User: What is the target, and where does the binder sit on it?

Target: MNVQQLAQAIGALEAQDALPCKLTADEWKAIAPYLSVRFLRAGEPLMHEGDSDRELFILADGELEVRAQGHVLATIKPGSVVGEGTFFSGQPRSATVVPSQAGVAWGLKWDRFNALANKQPRLAVDLIKGLAAVLAIRMREAVLVGHFS

Starting binder: MSEEESEEAKEKIRKNRRKMRALIRKLQKVLEKAEKAEDEDDPEFSIESLQEIIELFQAMIKLREEAKELMKQQ

Predicted complex (target, then binder):
């Protein structure tokens, strides 16, 4: 299990919705016990629309498709995050997420994030600052740019 | 949809956008406060900052869902 691969994917990805966490290698090592690795296989969903599990995923390697209502809505590249809506809100998953190729994702469950926040609140703040940047980008695209009309 | 209903829907979307902009600005301000607290090494302030950031995320997600519903009415 190599969290450095995740850190490298984040640092190398300059896409609009990359997770911009500027954590040191030691800080990633401290966060790693709160994460769980998920090995991805093409065609086997990472999450299903309607699920209620509060877990977000950061893609370290591979590629994911976001699907809803019979359509592919987005493609997720390494360094990007999925599942943040259910993670923060607790509402059912709004889409199914499926790997298009083999890969690796790192999952963070809501309860594990709360445990991190209790034990190492500064690291939890650093992580959530990166998530805030991703969320702000996605909210601007969805709401402020007007692509909904 | 009547012309009156269409204008009402557009106003609701504009209000939703104003609220989203306000939340994004508030988030930026809260993140700046959290950065300063890290420099002063205050764990209690860090916990308060986390809670505030999480509440802002929840509010922003709610506004996004409301925007999606308003757009379906267009």
């Amino acid at each position: 299990m190599n969290v450095q691969q995740l850190a490298q994917a984040i640092g190398a990805l300059e896409a609009q919705d990359a997770l911009p966490c500027k954590l040191t290698a030691d800080e990633w090592k401290a966060i790693a016990p709160y994460l769980s690795v998920r090995f991805l296989r093409a065609g086997e969903p990472l999450m299903h629309e309607g699920d209620s599990d509060r877990e977000l995923f950061i893609l370290a390697d591979g590629e994911l498709e976001v699907r809803a209502q019979g359509h592919v809505l987005a493609t997720i590249k390494p360094g990007s995050v999925v599942g943040e809506g259910t993670f923060f809100s607790g509402q059912p998953r709004s889409a199914t997420v499926v790997p298009s190729q083999a890969g690796v994702a790192w999952g963070l469950k809501w309860d594990r994030f709360n445990a991190l926040a209790n034990k190492q609140p500064r690291l939890a703040v650093d992580l959530i600052k990166g998530l805030a940047a991703v969320l702000a980008i996605r909210m601007r695209e969805a709401v402020l740019v007007g692509h909904f009309s | 949809m009547s012309e009156e209903e269409s204008e009402e829907a557009k106003e609701k979307i504009r209000k939703n956008r104003r609220k989203m902009r306000a939340l994004i600005r508030k988030l930026q301000k809260v993140l700046e406060k959290a950065e300063k607290a890290e420099d002063e090494d205050d764990p209690e302030f860090s916990i308060e900052s986390l809670q505030e950031i999480i509440e802002l995320f929840q509010a922003m997600i709610k506004l996004r869902e409301e925007a999606k519903e308003l757009m379906k009415q267009q």

Model: It is a cyclic nucleotide-binding domain-containing protein from Burkholderiales. The site is mostly helical, with nonpolar residues such as F88, I128, L135, M139 and V143, and charged ones including R122 and K129. The binder lays two helices across it. All structures and binding effects here are computed, so however plausible, they remain unmeasured.

User: The first step mutates the binder's second helix with L50K and Q58M. What happens?

Model: The design ranks far worse than the start, which remains the best design so far. Binder L50 nestles against target A117, A124, V125 and I128, while Q58 hydrogen-bonds to the target's F88 backbone. The mutant cannot be placed reliably, but burying a charge or losing that bond could each be costly.

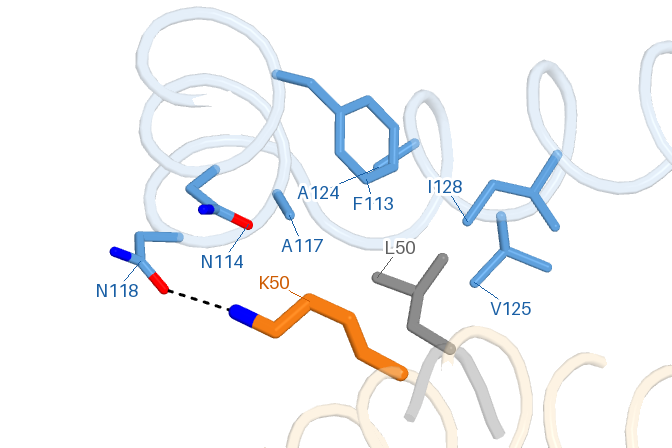
L50K near target A117, A124, V125 and I128, with the old side chain gray, the new one orange and target residues blue. Only one of the repeated predictions is pictured each time, with dashes for its possible hydrogen bonds; a bond that most other predictions lack is treated as absent in the text.

User: What about I24L with E38A, in the first helix?

Model: Predicted binding is far stronger, and both mutations carry forward. L24 keeps the contact with target R140 and adds A136. A38 retains a backbone hydrogen bond to target R122, giving up a salt bridge to K129 but escaping the like charge of D126. Binder R64 and A67 also reach target F148. Better fit and less repulsion may both contribute.

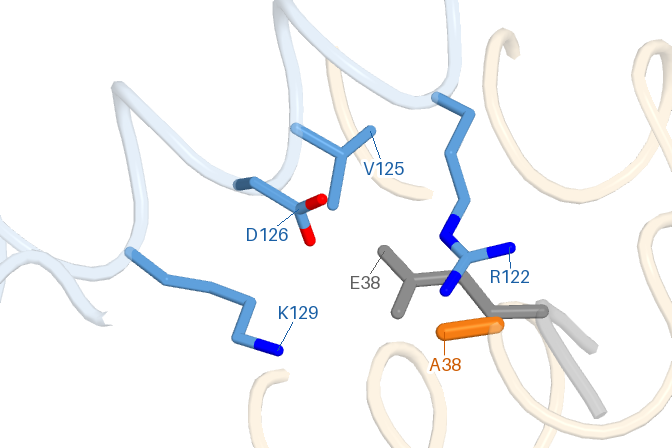
E38A beside target R122, V125, D126 and K129.

User: How do E35D and M60L fare?

Model: They make a far poorer predicted binder than the best design so far and are dropped. The shorter D35 still forms a salt bridge with target K129, while branched L60 trades target M139 for L135. Binder R17, M20 and R21 all lose target L144, suggesting that the first helix shifts.

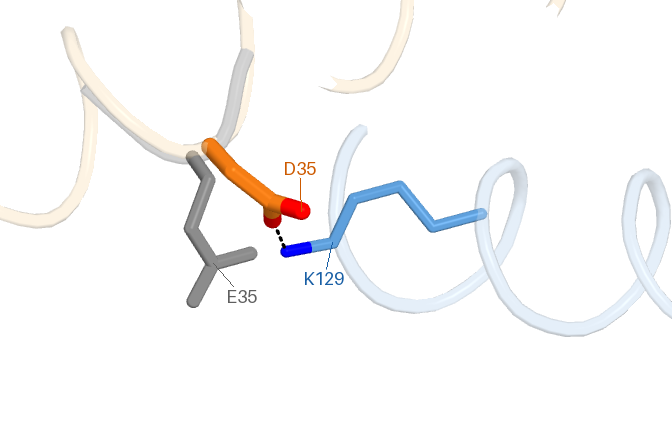
E35D beside target K129.

User: And R17L with L24Q?

Model: This pair ranks far worse and is set aside. Leucine at 17 still touches target V143, but cannot make arginine's hydrogen bond to that backbone, and loses L144. Polar Q24 only grazes target A136, where leucine rests against both A136 and R140. Either change could loosen the first helix.

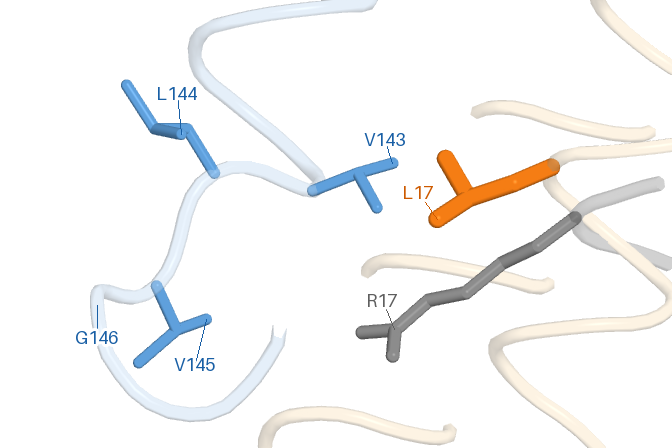
R17L near target V143, L144, V145 and G146.

User: What does E35D do alongside M60W?

Model: The design is predicted to bind far worse, so neither stays. D35 keeps its salt bridge and bulky W60 touches target L135 and M139, yet the first helix again loses target L144. Since E35D appears in both steps that alter M60, their effects cannot be separated.

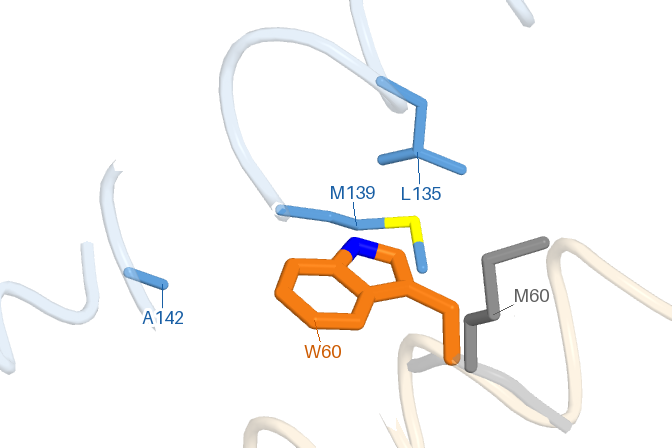
M60W near target L135, M139 and A142.

User: What comes of L50Q and I61N?

Model: Predicted binding is far weaker, and the pair is discarded. Both replace hydrocarbon side chains with polar amides. Q50 merely brushes target W110, N114 and A117, and N61 skims S89, Q91 and M139. Binder I54 and F57 lose target I128, and Q58 loses its hydrogen bond, so the second helix seems less well seated.

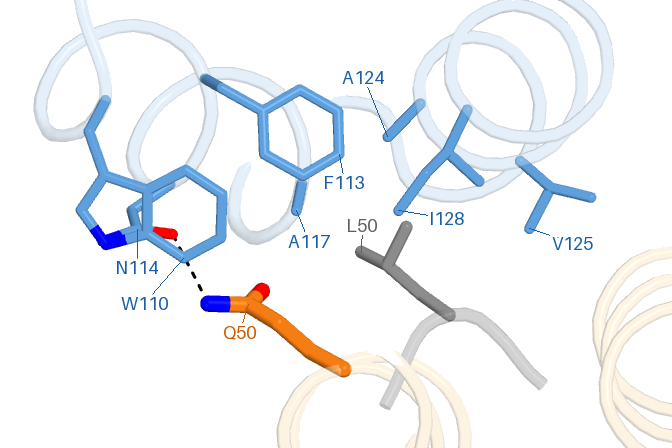
L50Q among target W110, F113, N114, A117, V125 and I128.

User: How about A34F with L50F?

Model: The result is a far poorer predicted binder and is not kept. F34 presses on target V125 and I128, where alanine hardly reaches V125, and F50 adds target F113 to leucine's contacts. However, binder R64 loses target A142 and F148, and A67 loses F148. Two rings crowding one patch may lever the second helix's far end away.

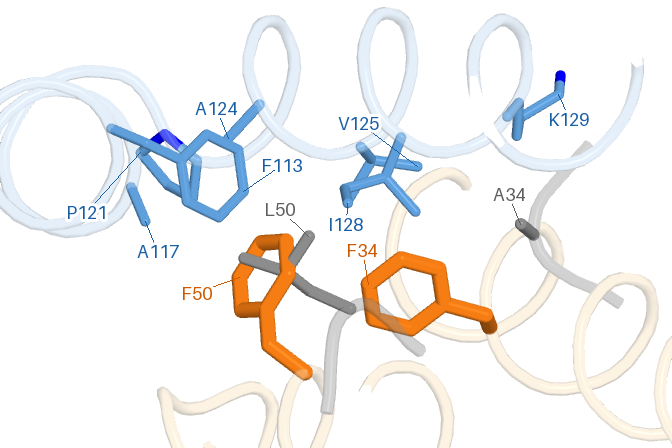
L50F and A34F near target F113, A117, V125 and I128.

User: What follows from F57K and R64Y?

Model: They rank far worse, leaving the best design so far unchanged. Binder F57 lies among target F88, I128, A132 and L135, and R64 stretches along M139, A142, V143 and F148. No dependable placement emerges for the mutant, though lysine's charge seems ill suited to the oily surroundings of position 57.

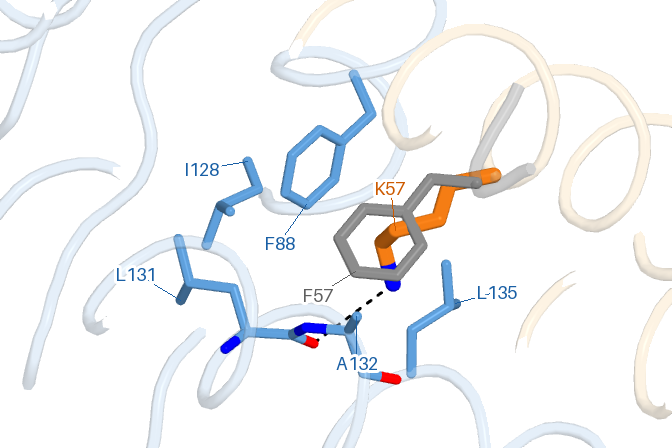
F57K among target F88, I128, L131, A132 and L135.

User: And L50T with I61F?

Model: This design is predicted to bind better and becomes the best design so far. Small T50 gives up much of leucine's packing and meets target F113. Isoleucine at 61 touches target G85 and S89, whereas phenylalanine also reaches E84, F88, L135 and M139. Binder R64 gains a hydrogen bond to the target's S149 backbone. The ring filling available space is a plausible explanation, but neither mutation is tested alone.

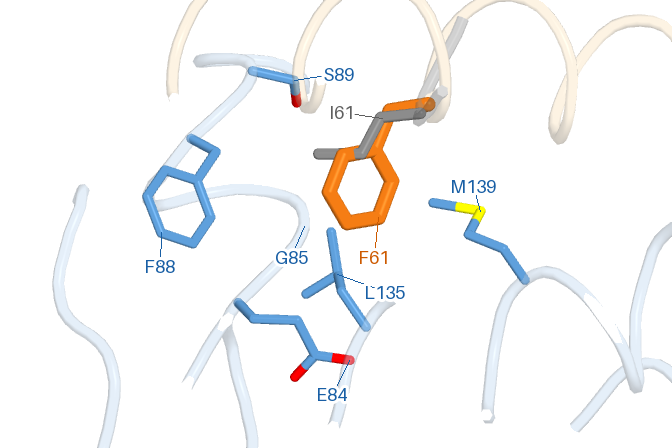
I61F among target E84, G85, F88, S89, L135 and M139.

User: What do A38M and Q58H do?

Model: Predicted binding is weaker, and both are left behind. M38 lies against target R122, V125 and D126, where alanine only grazes R122. H58 touches target S89 but lacks glutamine's hydrogen bond to the F88 backbone. The extra contact may not repay that loss, or methionine may suit its charged neighbours poorly.

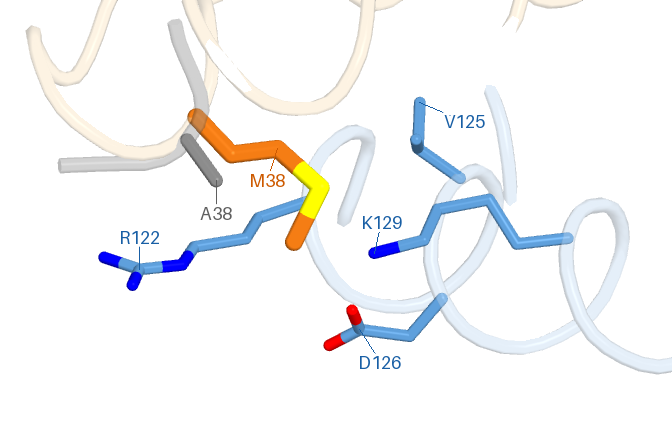
A38M beside target R122, V125, D126 and K129.

User: What about D39P, in the binder's loop?

Model: It ranks far worse and is not adopted. D39 has no lasting target contact and P39 scarcely meets target R122, so local contacts explain little. Distant binder residues R17, M20 and R21 lose target L144, suggesting that proline's restricted backbone changes how the helices sit.

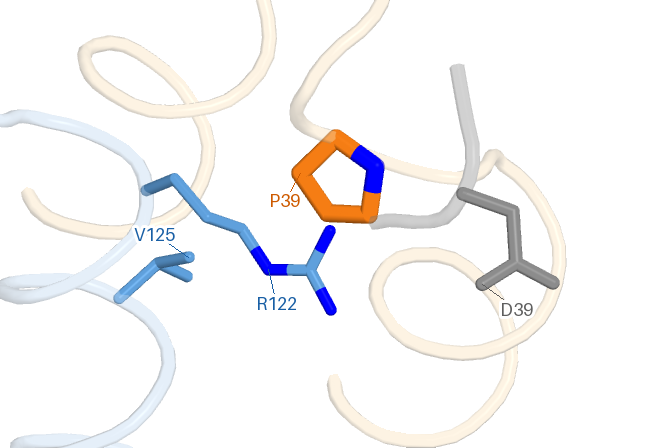
D39P near target R122 and V125, with the old binder laid onto the new pose.

User: How does S46D turn out?

Model: It is a poorer predicted binder, so serine stays. D46 keeps touching target P121, meets V125 and forms a salt bridge with R122. Meanwhile, binder R17 loses its hydrogen bond to target V143, and R17 and M20 lose L144. The new charge pair may pull the binder out of its better position.

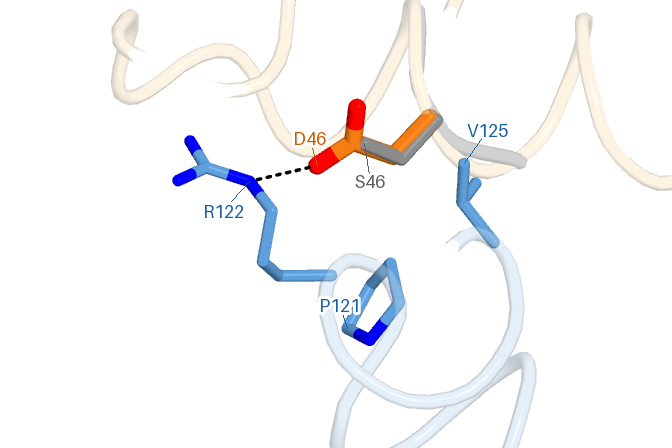
S46D beside target P121, R122 and V125.

User: And A38P?

Model: Predicted binding is far weaker, and alanine remains. Its light touch on target R122 disappears, and the far end of the first helix again loses the V143 hydrogen bond and contact with L144. Proline lacks the backbone NH used in helical hydrogen bonding, so it may distort the helix end.

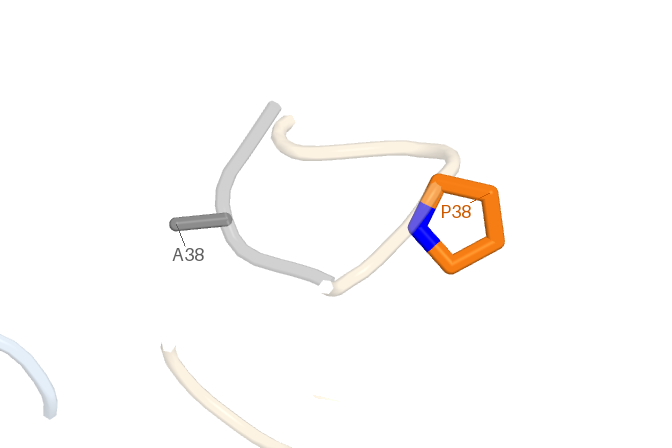
A38P with the old binder laid onto the new pose and no target residue close enough to draw.

User: What happens with R17H and L24V?

Model: The design is predicted to bind far worse, and neither mutation is retained. Both shorten side chains that reach the target, R17 at V143 and L144, and L24 at A136. Lost reach is a possible cause, but the mutant's position is too uncertain to show new contacts.

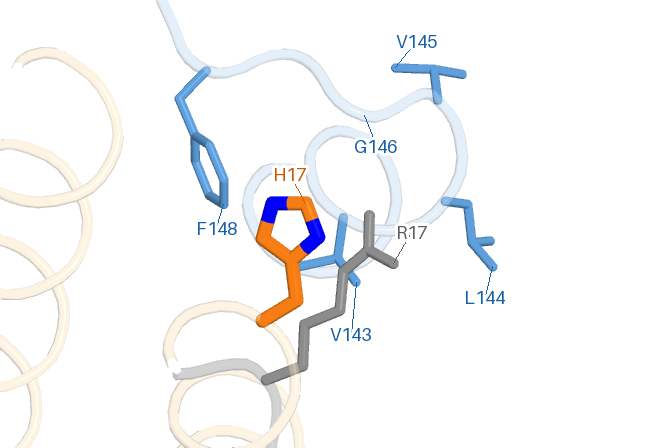
R17H near target V143, L144, G146 and F148.

User: What does I53M do?

Model: It ranks better and is carried into the best design so far. M53 keeps isoleucine's contact with target I128 and extends to K129, which binder A34 now touches too. The longer, flexible side chain probably fits along the hydrocarbon part of that lysine. This gain belongs to a single mutation.

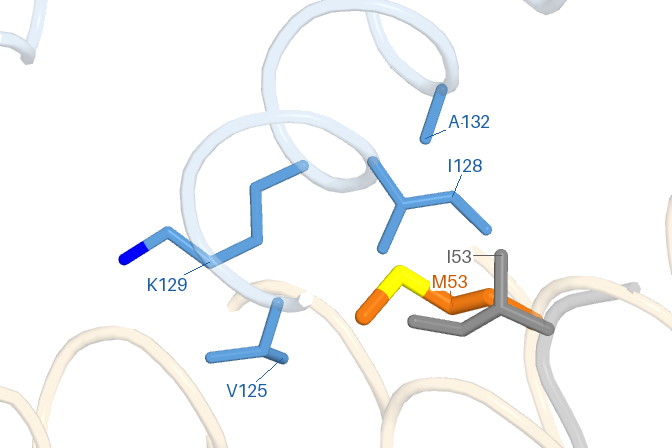
I53M near target V125, I128, K129 and A132.

User: How about S46N with R64Y?

Model: Predicted binding is about the same, and the pair is not taken up. N46 touches target P121 and V125, as serine does. Y64 preserves arginine's packing against target M139, A142, V143 and F148 without the hydrogen bond to S149, suggesting that this bond is dispensable.

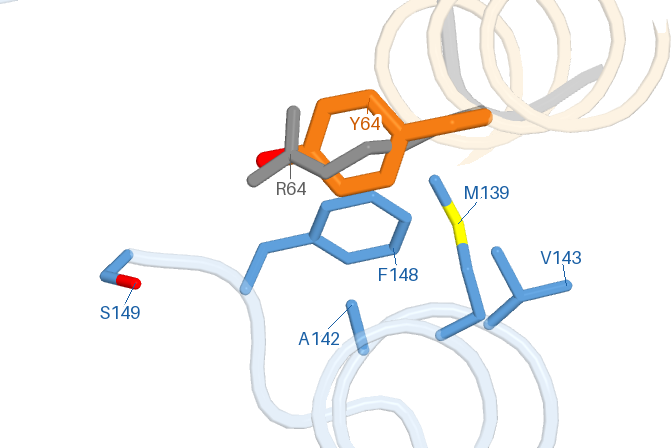
R64Y near target M139, A142, V143, F148 and S149.

User: And S46N by itself?

Model: It ranks about the same, so serine is kept. N46 adds target R122 to P121 and V125 without evident benefit. This implies that R64Y is roughly neutral too, making F57K the likelier cause of the earlier drop, although that step starts from a different design.

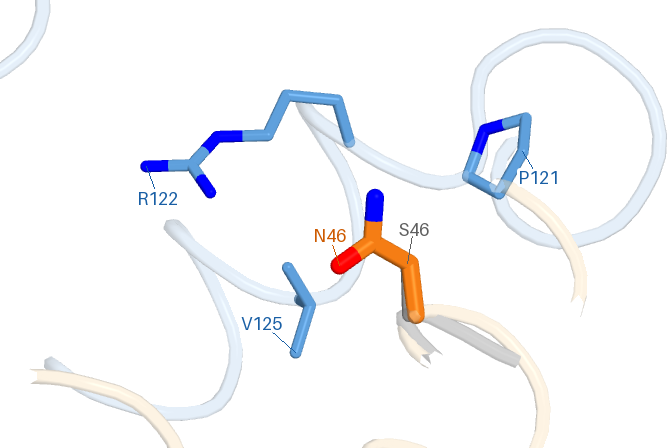
S46N beside target P121, R122 and V125.

User: Which design is best overall?

Model: The one carrying I24L, E38A, L50T, I53M and I61F. It is a far better predicted binder than the start, with a confidently modelled interface.

Its sequence: MSEEESEEAKEKIRKNRRKMRALLRKLQKVLEKAEKAADEDDPEFSIESTQEMIELFQAMFKLREEAKELMKQQ

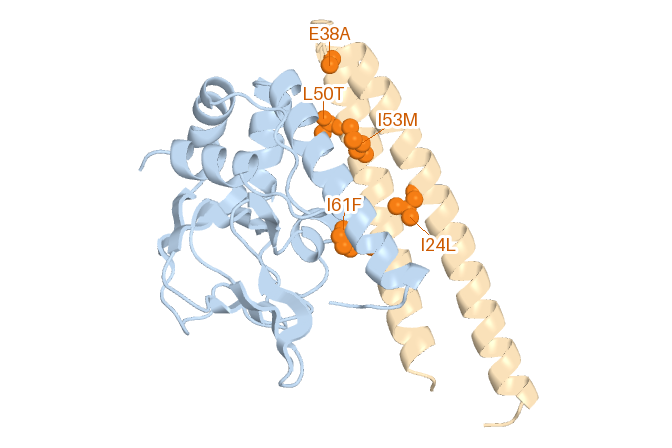
The final complex, with the target pale blue, the binder pale orange and side chains that differ from the start as orange spheres.

User: What does this target want from a binder?

Model: The predictions favor a nonpolar core on the binder's second helix: methionine at 53 against target I128 and K129, and phenylalanines at 57 and 61 around target F88 and L135. Position 50 accommodates small threonine, at least alongside F61. Q58 supplies a hydrogen bond to the target backbone, and 64 accepts arginine or tyrosine lying along target M139 to F148.

On the first helix, they favor R17 bonding to the target's V143 backbone, leucine at 24 against target A136, and alanine at 38 near target R122. Preferences drawn from paired mutations remain tentative.

They disfavor charges or amides at core positions 50, 57 and 61, paired rings at 34 and 50, aspartate at 46, and proline at 38 or 39. Several poorer designs gain a local contact while losing target L144 or F148, so the predictions favor additions that leave the rest of the interface seated.